Designing a minibinder for a bacterial AraC family transcriptional regulator

Target sequence: MTSKPDQEQRLRDLKLLRKVKDRIDREYAQPLDVEALARGVHMSAGHLSREFRKAYGEPPYSYLMTRRVERAMTLLRRGDLSVTDICFAVGFGSLGTFSTRFSELVGMSPRVYRDKATSGGAGIPPCVSKQVTRPVRNREAKVPDPYIG

Starting binder sequence: SFILPKFFGRILMRRFLNKVEKLPKDDKLEKKIKKAGKEALKEFKKEKGDDKAKDFEKKLKKIVDFHIKNR

This is the structural model for those sequences.
Amino acid sequence: MTSKPDQEQRLRDLKLLRKVKDRIDREYAQPLDVEALARGVHMSAGHLSREFRKAYGEPPYSYLMTRRVERAMTLLRRGDLSVTDICFAVGFGSLGTFSTRFSELVGMSPRVYRDKATSGGAGIPPCVSKQVTRPVRNREAKVPDPYIG
Amino acid sequence: SFILPKFFGRILMRRFLNKVEKLPKDDKLEKKIKKAGKEALKEFKKEKGDDKAKDFEKKLKKIVDFHIKNR
Repeated sequence: MTSKPDQEQRLRDLKLLRKVKDRIDREYAQPLDVEALARGVHMSAGHLSREFRKAYGEPPYSYLMTRRVERAMTLLRRGDLSVTDICFAVGFGSLGTFSTRFSELVGMSPRVYRDKATSGGAGIPPCVSKQVTRPVRNREAKVPDPYIG
Repeated sequence: SFILPKFFGRILMRRFLNKVEKLPKDDKLEKKIKKAGKEALKEFKKEKGDDKAKDFEKKLKKIVDFHIKNR
């Protein structure tokens, strides 16, 4: 049984962890420095990492990478952007890092994933492939609308 | 498929966590958190099989307990 001051501290920490998670959810495509996020909630990077993992199952950097790769998969399935454009659109600073993280999480390169997703429908399990409905309200800025899609 | 092992569990965990965050703080909160956790585990087992669900279930149980205690 935890004491009342310990419980109050955990509640405060949970609120701070929510602020970090919410910022990652909103801004994953922006340059995010996890160490700066930790300072912004008055935690060391190590303390944030441990507490964030307890609450959300993975440390903040891993959470950030997962969100970026999920968005990248959505954009790759659309098929109207280059792999290079998608890499930077979802917040990676280099193609090398993007390719490595994508391959680790998805199990194939971004190029192979796009080719499978665009060449005949999804050969990708429905639980991983999001239901992408194509009335498109938010296409990428660099590619004109090629179709109703 | 090898696409699923790491990434799938994280997708399901995040969906569970987002669902929990939207639940109202009422006297049914604990029951609803547990129900959402059972649903996430059932979906994991459906796609990956019972053998591969051990680590996911252990992690999920810790996360469920955390949110029951701290919400």

All structures and changes in binding here are computational predictions, not measurements.

What does I63->E do in the binder's third helix?

Result: A large predicted loss. I63 lightly brushes target residues R53 to G57, whereas the glutamate variant cannot be placed reliably on the target. A charge may be costly to bury against this stretch.

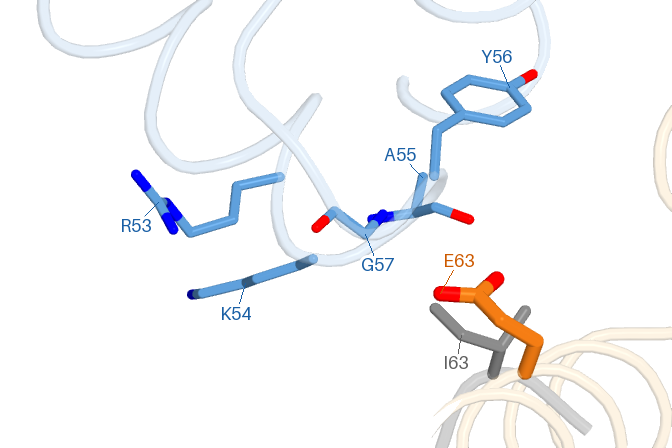
I63->E beside target R53 to G57, with the old side chain gray, the new one orange and target residues blue. Only one of the repeated predictions is pictured each time, with dashes for its possible hydrogen bonds; some don't hold up in repeat predictions, and the text doesn't count them.

How does F66->Y fare in the same helix?

Result: It is expected to be a stronger binder and becomes the working design. Phenylalanine lies against target L14, K54 and A55, and tyrosine keeps the latter two. Its hydroxyl may suit a partly exposed site, though no new contact explains the gain.

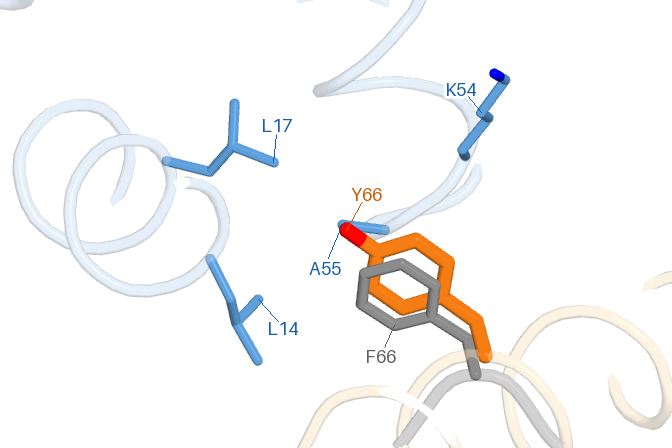
F66->Y with target L14, L17, K54 and A55.

What happens with L17->T in the first helix?

Result: It outperforms in silico and is carried forward. Both side chains rest on target Y56, and binder E21 now hydrogen-bonds to that tyrosine. The smaller threonine may leave room for this.

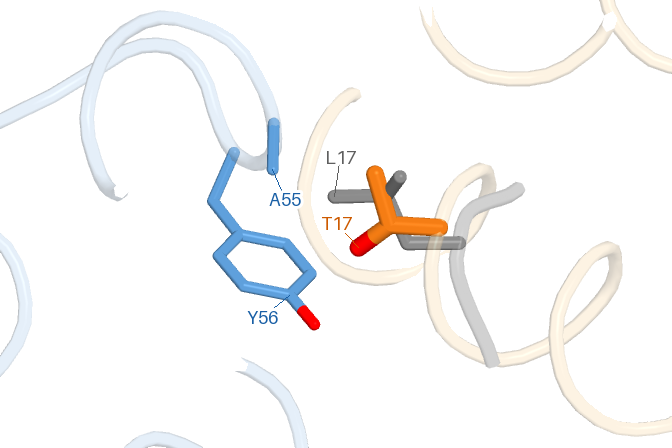
L17->T with target A55 and Y56.

Does K59->N, in the third helix, make a difference?

Result: The prediction is about level, so K59 stays. Lysine touches target G57 and hydrogen-bonds to its backbone, while asparagine finds no lasting partner. That bond appears dispensable.

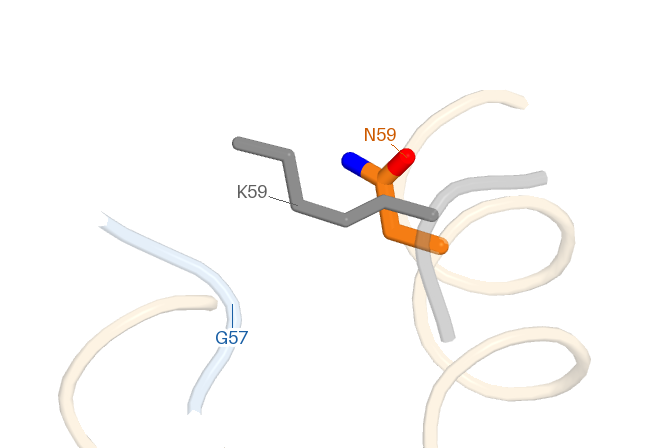
K59->N with target G57.

What about R10->E + L12->A in the first helix + R71->K at the binder's end?

Result: The variant ranks far lower and is dropped. Binder R10 forms a salt bridge with target E58 and a hydrogen bond to S62; glutamate loses both and puts like charges together. A12 loses a faint contact with target C127, and K71 only grazes target L11 where arginine lay against L14. The charge reversal is the likeliest cause, but it is not tested alone.

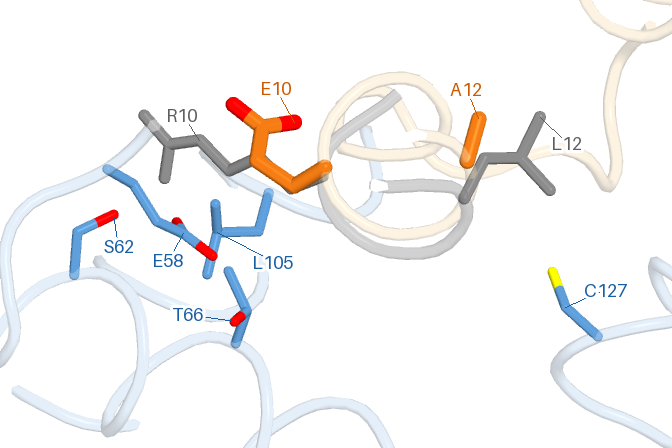
R10->E + L12->A with target E58, S62, T66, L105 and C127.

How does the shorter acid of E21->D do in the first helix?

Result: It ranks about the same, and E21 is retained. Aspartate keeps the salt bridge to target K21 and the hydrogen bond to Y56. It loses the salt bridge to target R18 but also avoids the negative charge of D22, changes that may offset each other.

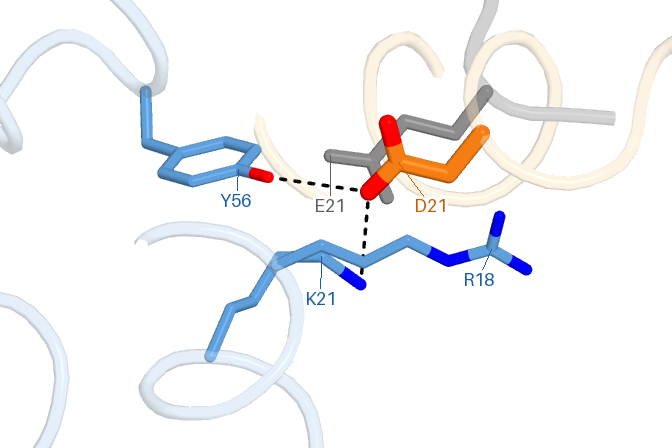
E21->D with target R18, K21 and Y56.

Does I11->L change anything in the first helix?

Result: There is no clear predicted change, so I11 remains. Either isomer leans on target E70, suggesting that the branching pattern matters little here.

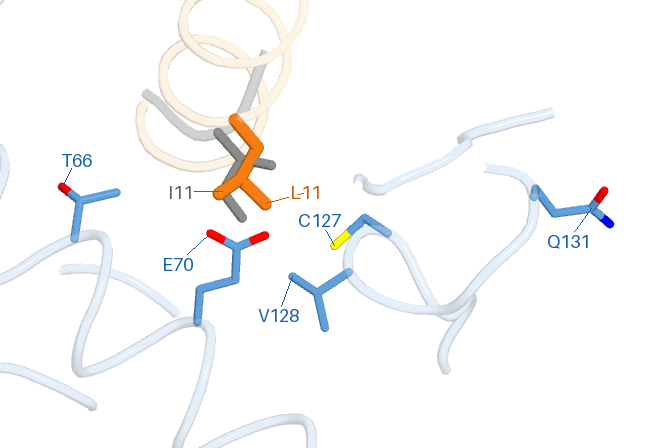
I11->L with target T66, E70 and C127.

And the same swap, I3->L, in the binder's opening loop?

Result: The two tie in silico, and I3 stays. Isoleucine meets target M73, P125 and V128, while leucine keeps only M73. Binder R10 gains a hydrogen bond to target T66, and binder F2 leaves target M108, with no apparent net effect.

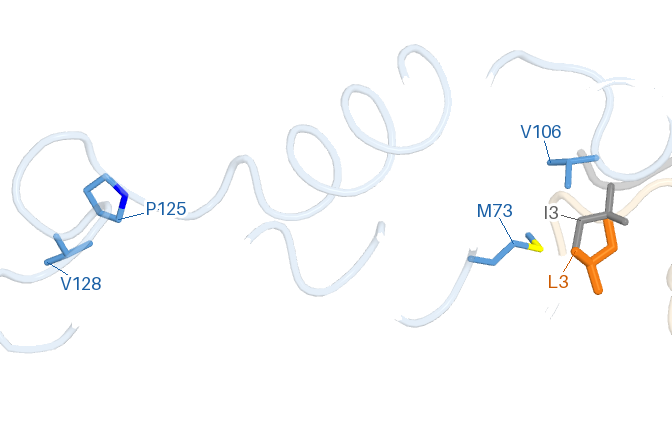
I3->L with target M73, V106, P125 and V128.

What does I63->E do now that the working design carries Y66 and T17?

Result: It comes out far behind in the prediction and is set aside. I63 now sits against target A55 and G57, and glutamate again leaves the binder without a dependable placement. The repeat suggests that this spot is poorly suited to an acid.

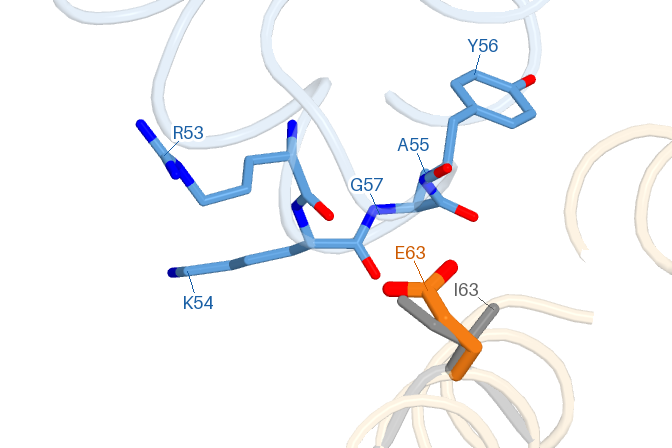
I63->E, laid onto the earlier design's pose, with target R53 to G57.

How does the binder respond to L12->E in the first helix + Y66->W + N70->D in the third?

Result: It underperforms heavily in silico and is discarded. Tryptophan adds contacts with target L14 and L17, but E12 loses target C127 and D70 loses target R10. The binder shifts, and its opening loop gives up contacts with target M73, V106 and M108. The larger ring or the added charges could be responsible; the trial cannot separate them.

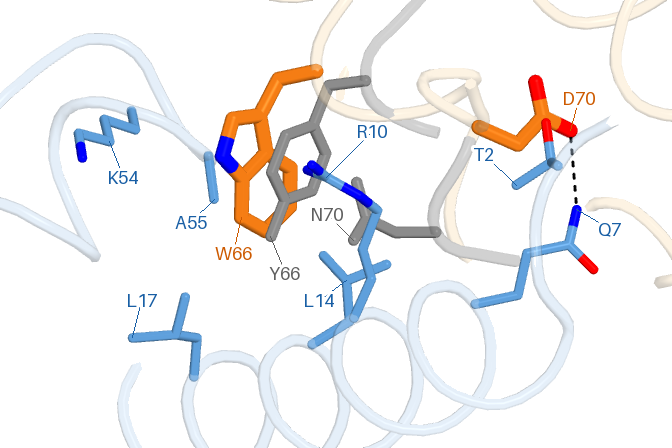
Y66->W + N70->D with target R10, L14, L17, K54 and A55.

What comes of L12->F alone?

Result: The ranking hardly moves, so L12 is kept. Leucine only skims target C127, and phenylalanine makes no persistent contact. This position seems to lie outside the main interface.

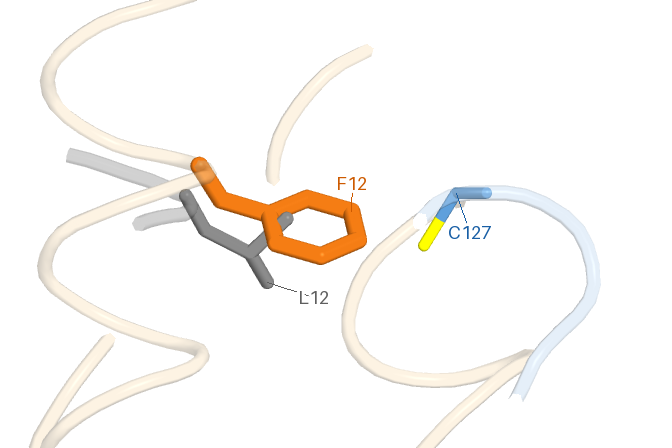
L12->F with target C127.

What does a ring do in the opening loop, with I3->Y?

Result: Predicted binding is similar, and I3 stays. Tyrosine holds on to target M73 and trades P125 and V128 for I124. Isoleucine, leucine and tyrosine all reach M73, which may be why they are interchangeable.

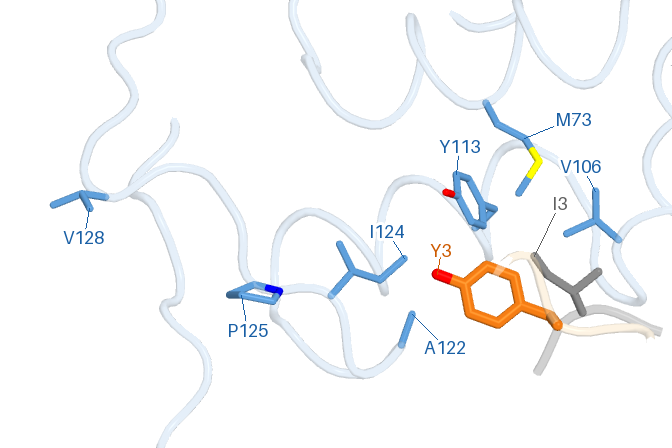
I3->Y with target M73, I124, P125 and V128.

How about F2->M in the opening loop + E47->G in the second helix + R71->K?

Result: The set draws level in the prediction and is not adopted. F2 spreads across target M108, Y113, K116, G123 and I124, whereas methionine just brushes V106 and M108. G47 loses faint contacts with target P125 and P126, and K71 again slips away from target L14. Unless the effects cancel, these contacts contribute little.

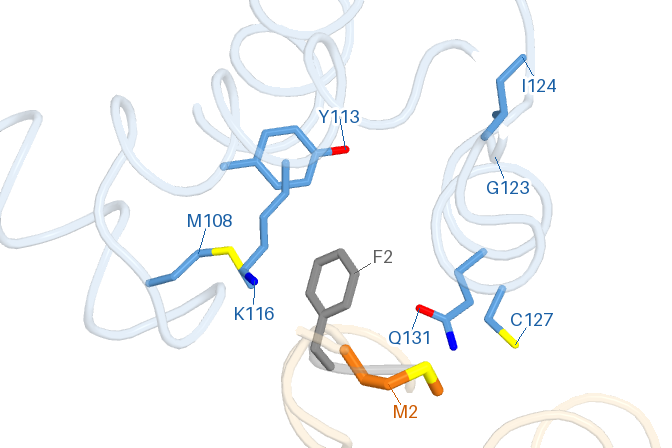
F2->M with target M108, Y113, K116, G123 and I124.

What does N70->L do at the end of the third helix?

Result: It is expected to be a weaker binder, so N70 remains. Leucine keeps asparagine's contact with target R10 and adds L14, but the opening loop loses contacts with target M73, G107 and M108. A hydrophobic group here may seat the binder differently, so an extra local contact need not help.

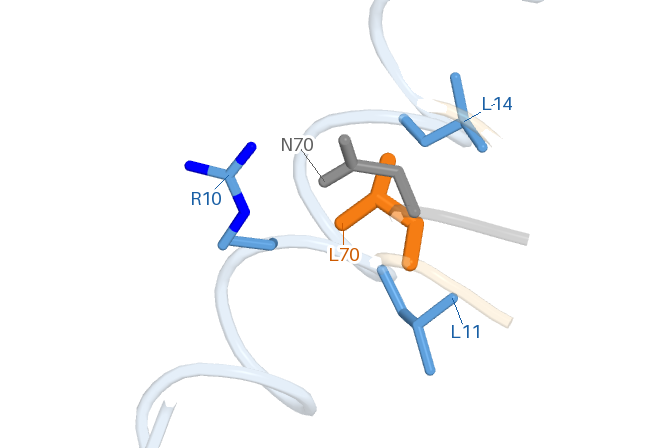
N70->L with target R10, L11 and L14.

How does F2->L fare on its own?

Result: It ranks neither higher nor lower, and F2 is retained. Leucine replaces the ring's broad contacts with glancing ones to target V106, M108 and K116. As with methionine, the ring appears optional.

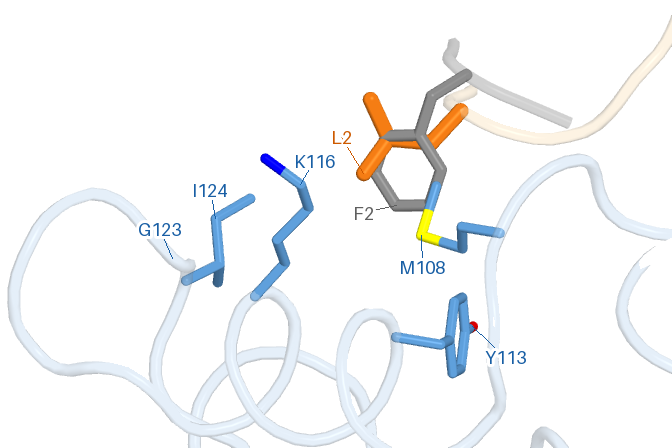
F2->L with target M108, Y113, K116, G123 and I124.

Does K69->R matter in the third helix?

Result: The prediction is essentially unchanged, and K69 stays. Both side chains are positive and only graze target R10, so the interface is little altered.

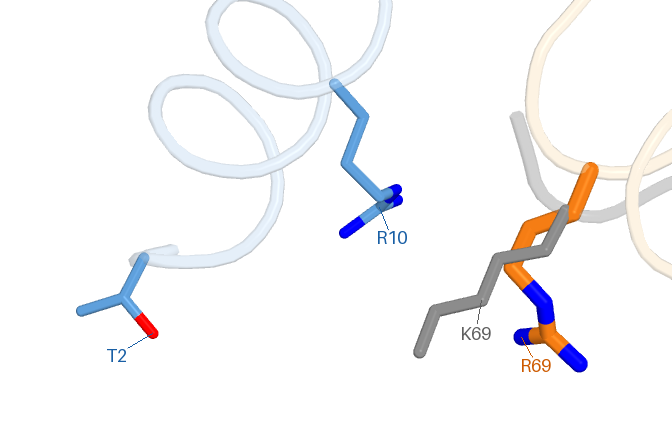
K69->R with target T2 and R10.

What follows from L4->N in the opening loop + E21->L in the first helix + I63->V in the third?

Result: A predicted gain, and all three mutations are kept. N4 retains leucine's contact with target V106, loses G107 and adds a backbone-to-backbone hydrogen bond with V106. L21 gives up glutamate's salt bridges and hydrogen bonds, but lies along target R18, K21 and Y56 with no charge to oppose D22. V63 touches target A55 and G57 more lightly than isoleucine did.

Elsewhere, binder R10 gains hydrogen bonds to target T66 and the S62 backbone, and binder R14 gains a salt bridge to target D25. Binder K59 loses its bond to target G57. No single mutation can be credited.

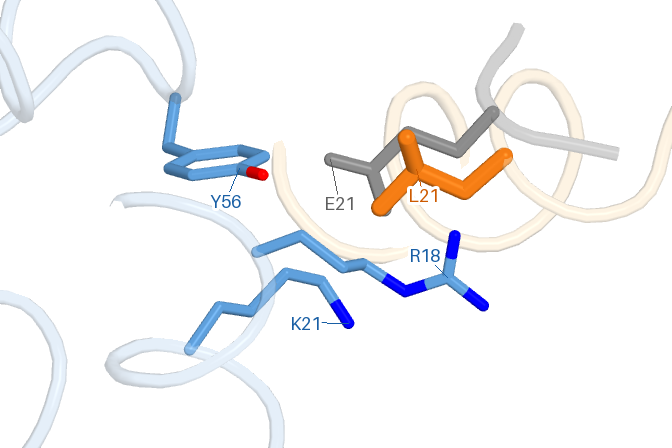
E21->L with target R18, K21 and Y56.

This is the best design overall. It carries L4->N + L17->T + E21->L + I63->V + F66->Y, has a confidently predicted interface and ranks far higher than the start.

Final binder sequence: SFINPKFFGRILMRRFTNKVLKLPKDDKLEKKIKKAGKEALKEFKKEKGDDKAKDFEKKLKKVVDYHIKNR

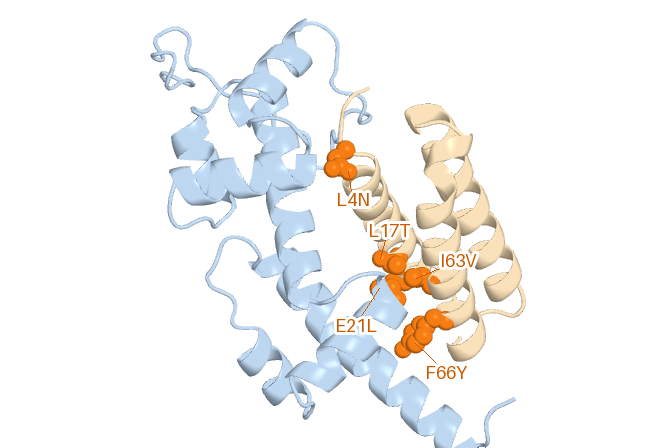
The final complex, with the target pale blue, the binder pale orange and side chains that differ from the start as orange spheres.

What does this target want from a binder? The predictions favor a first helix that pairs arginines with the target's acids: binder R10 with E58, and binder R14 with D25 and E70. Nearby, binder F7 covers target T66, V69, L105 and V106. Neither F7 nor R14 is mutated, so their importance is inferred from contacts alone.

Against target Y56, the predictions prefer small threonine to leucine at binder position 17, while position 21 accepts an acid or, in combination, leucine. Around target K54 and A55, they favor tyrosine at binder position 66 and a branched hydrophobic residue at 63. Asparagine is preferred at 70, where it hydrogen-bonds to target R10 in the final design. Binder positions 2, 3, 11, 12, 59 and 69 tolerate the single swaps tried.

The predictions argue most clearly against glutamate at binder position 63, and also against leucine at 70. Glutamate at 10, tryptophan at 66 and aspartate at 70 deserve caution, though each appears only alongside other mutations.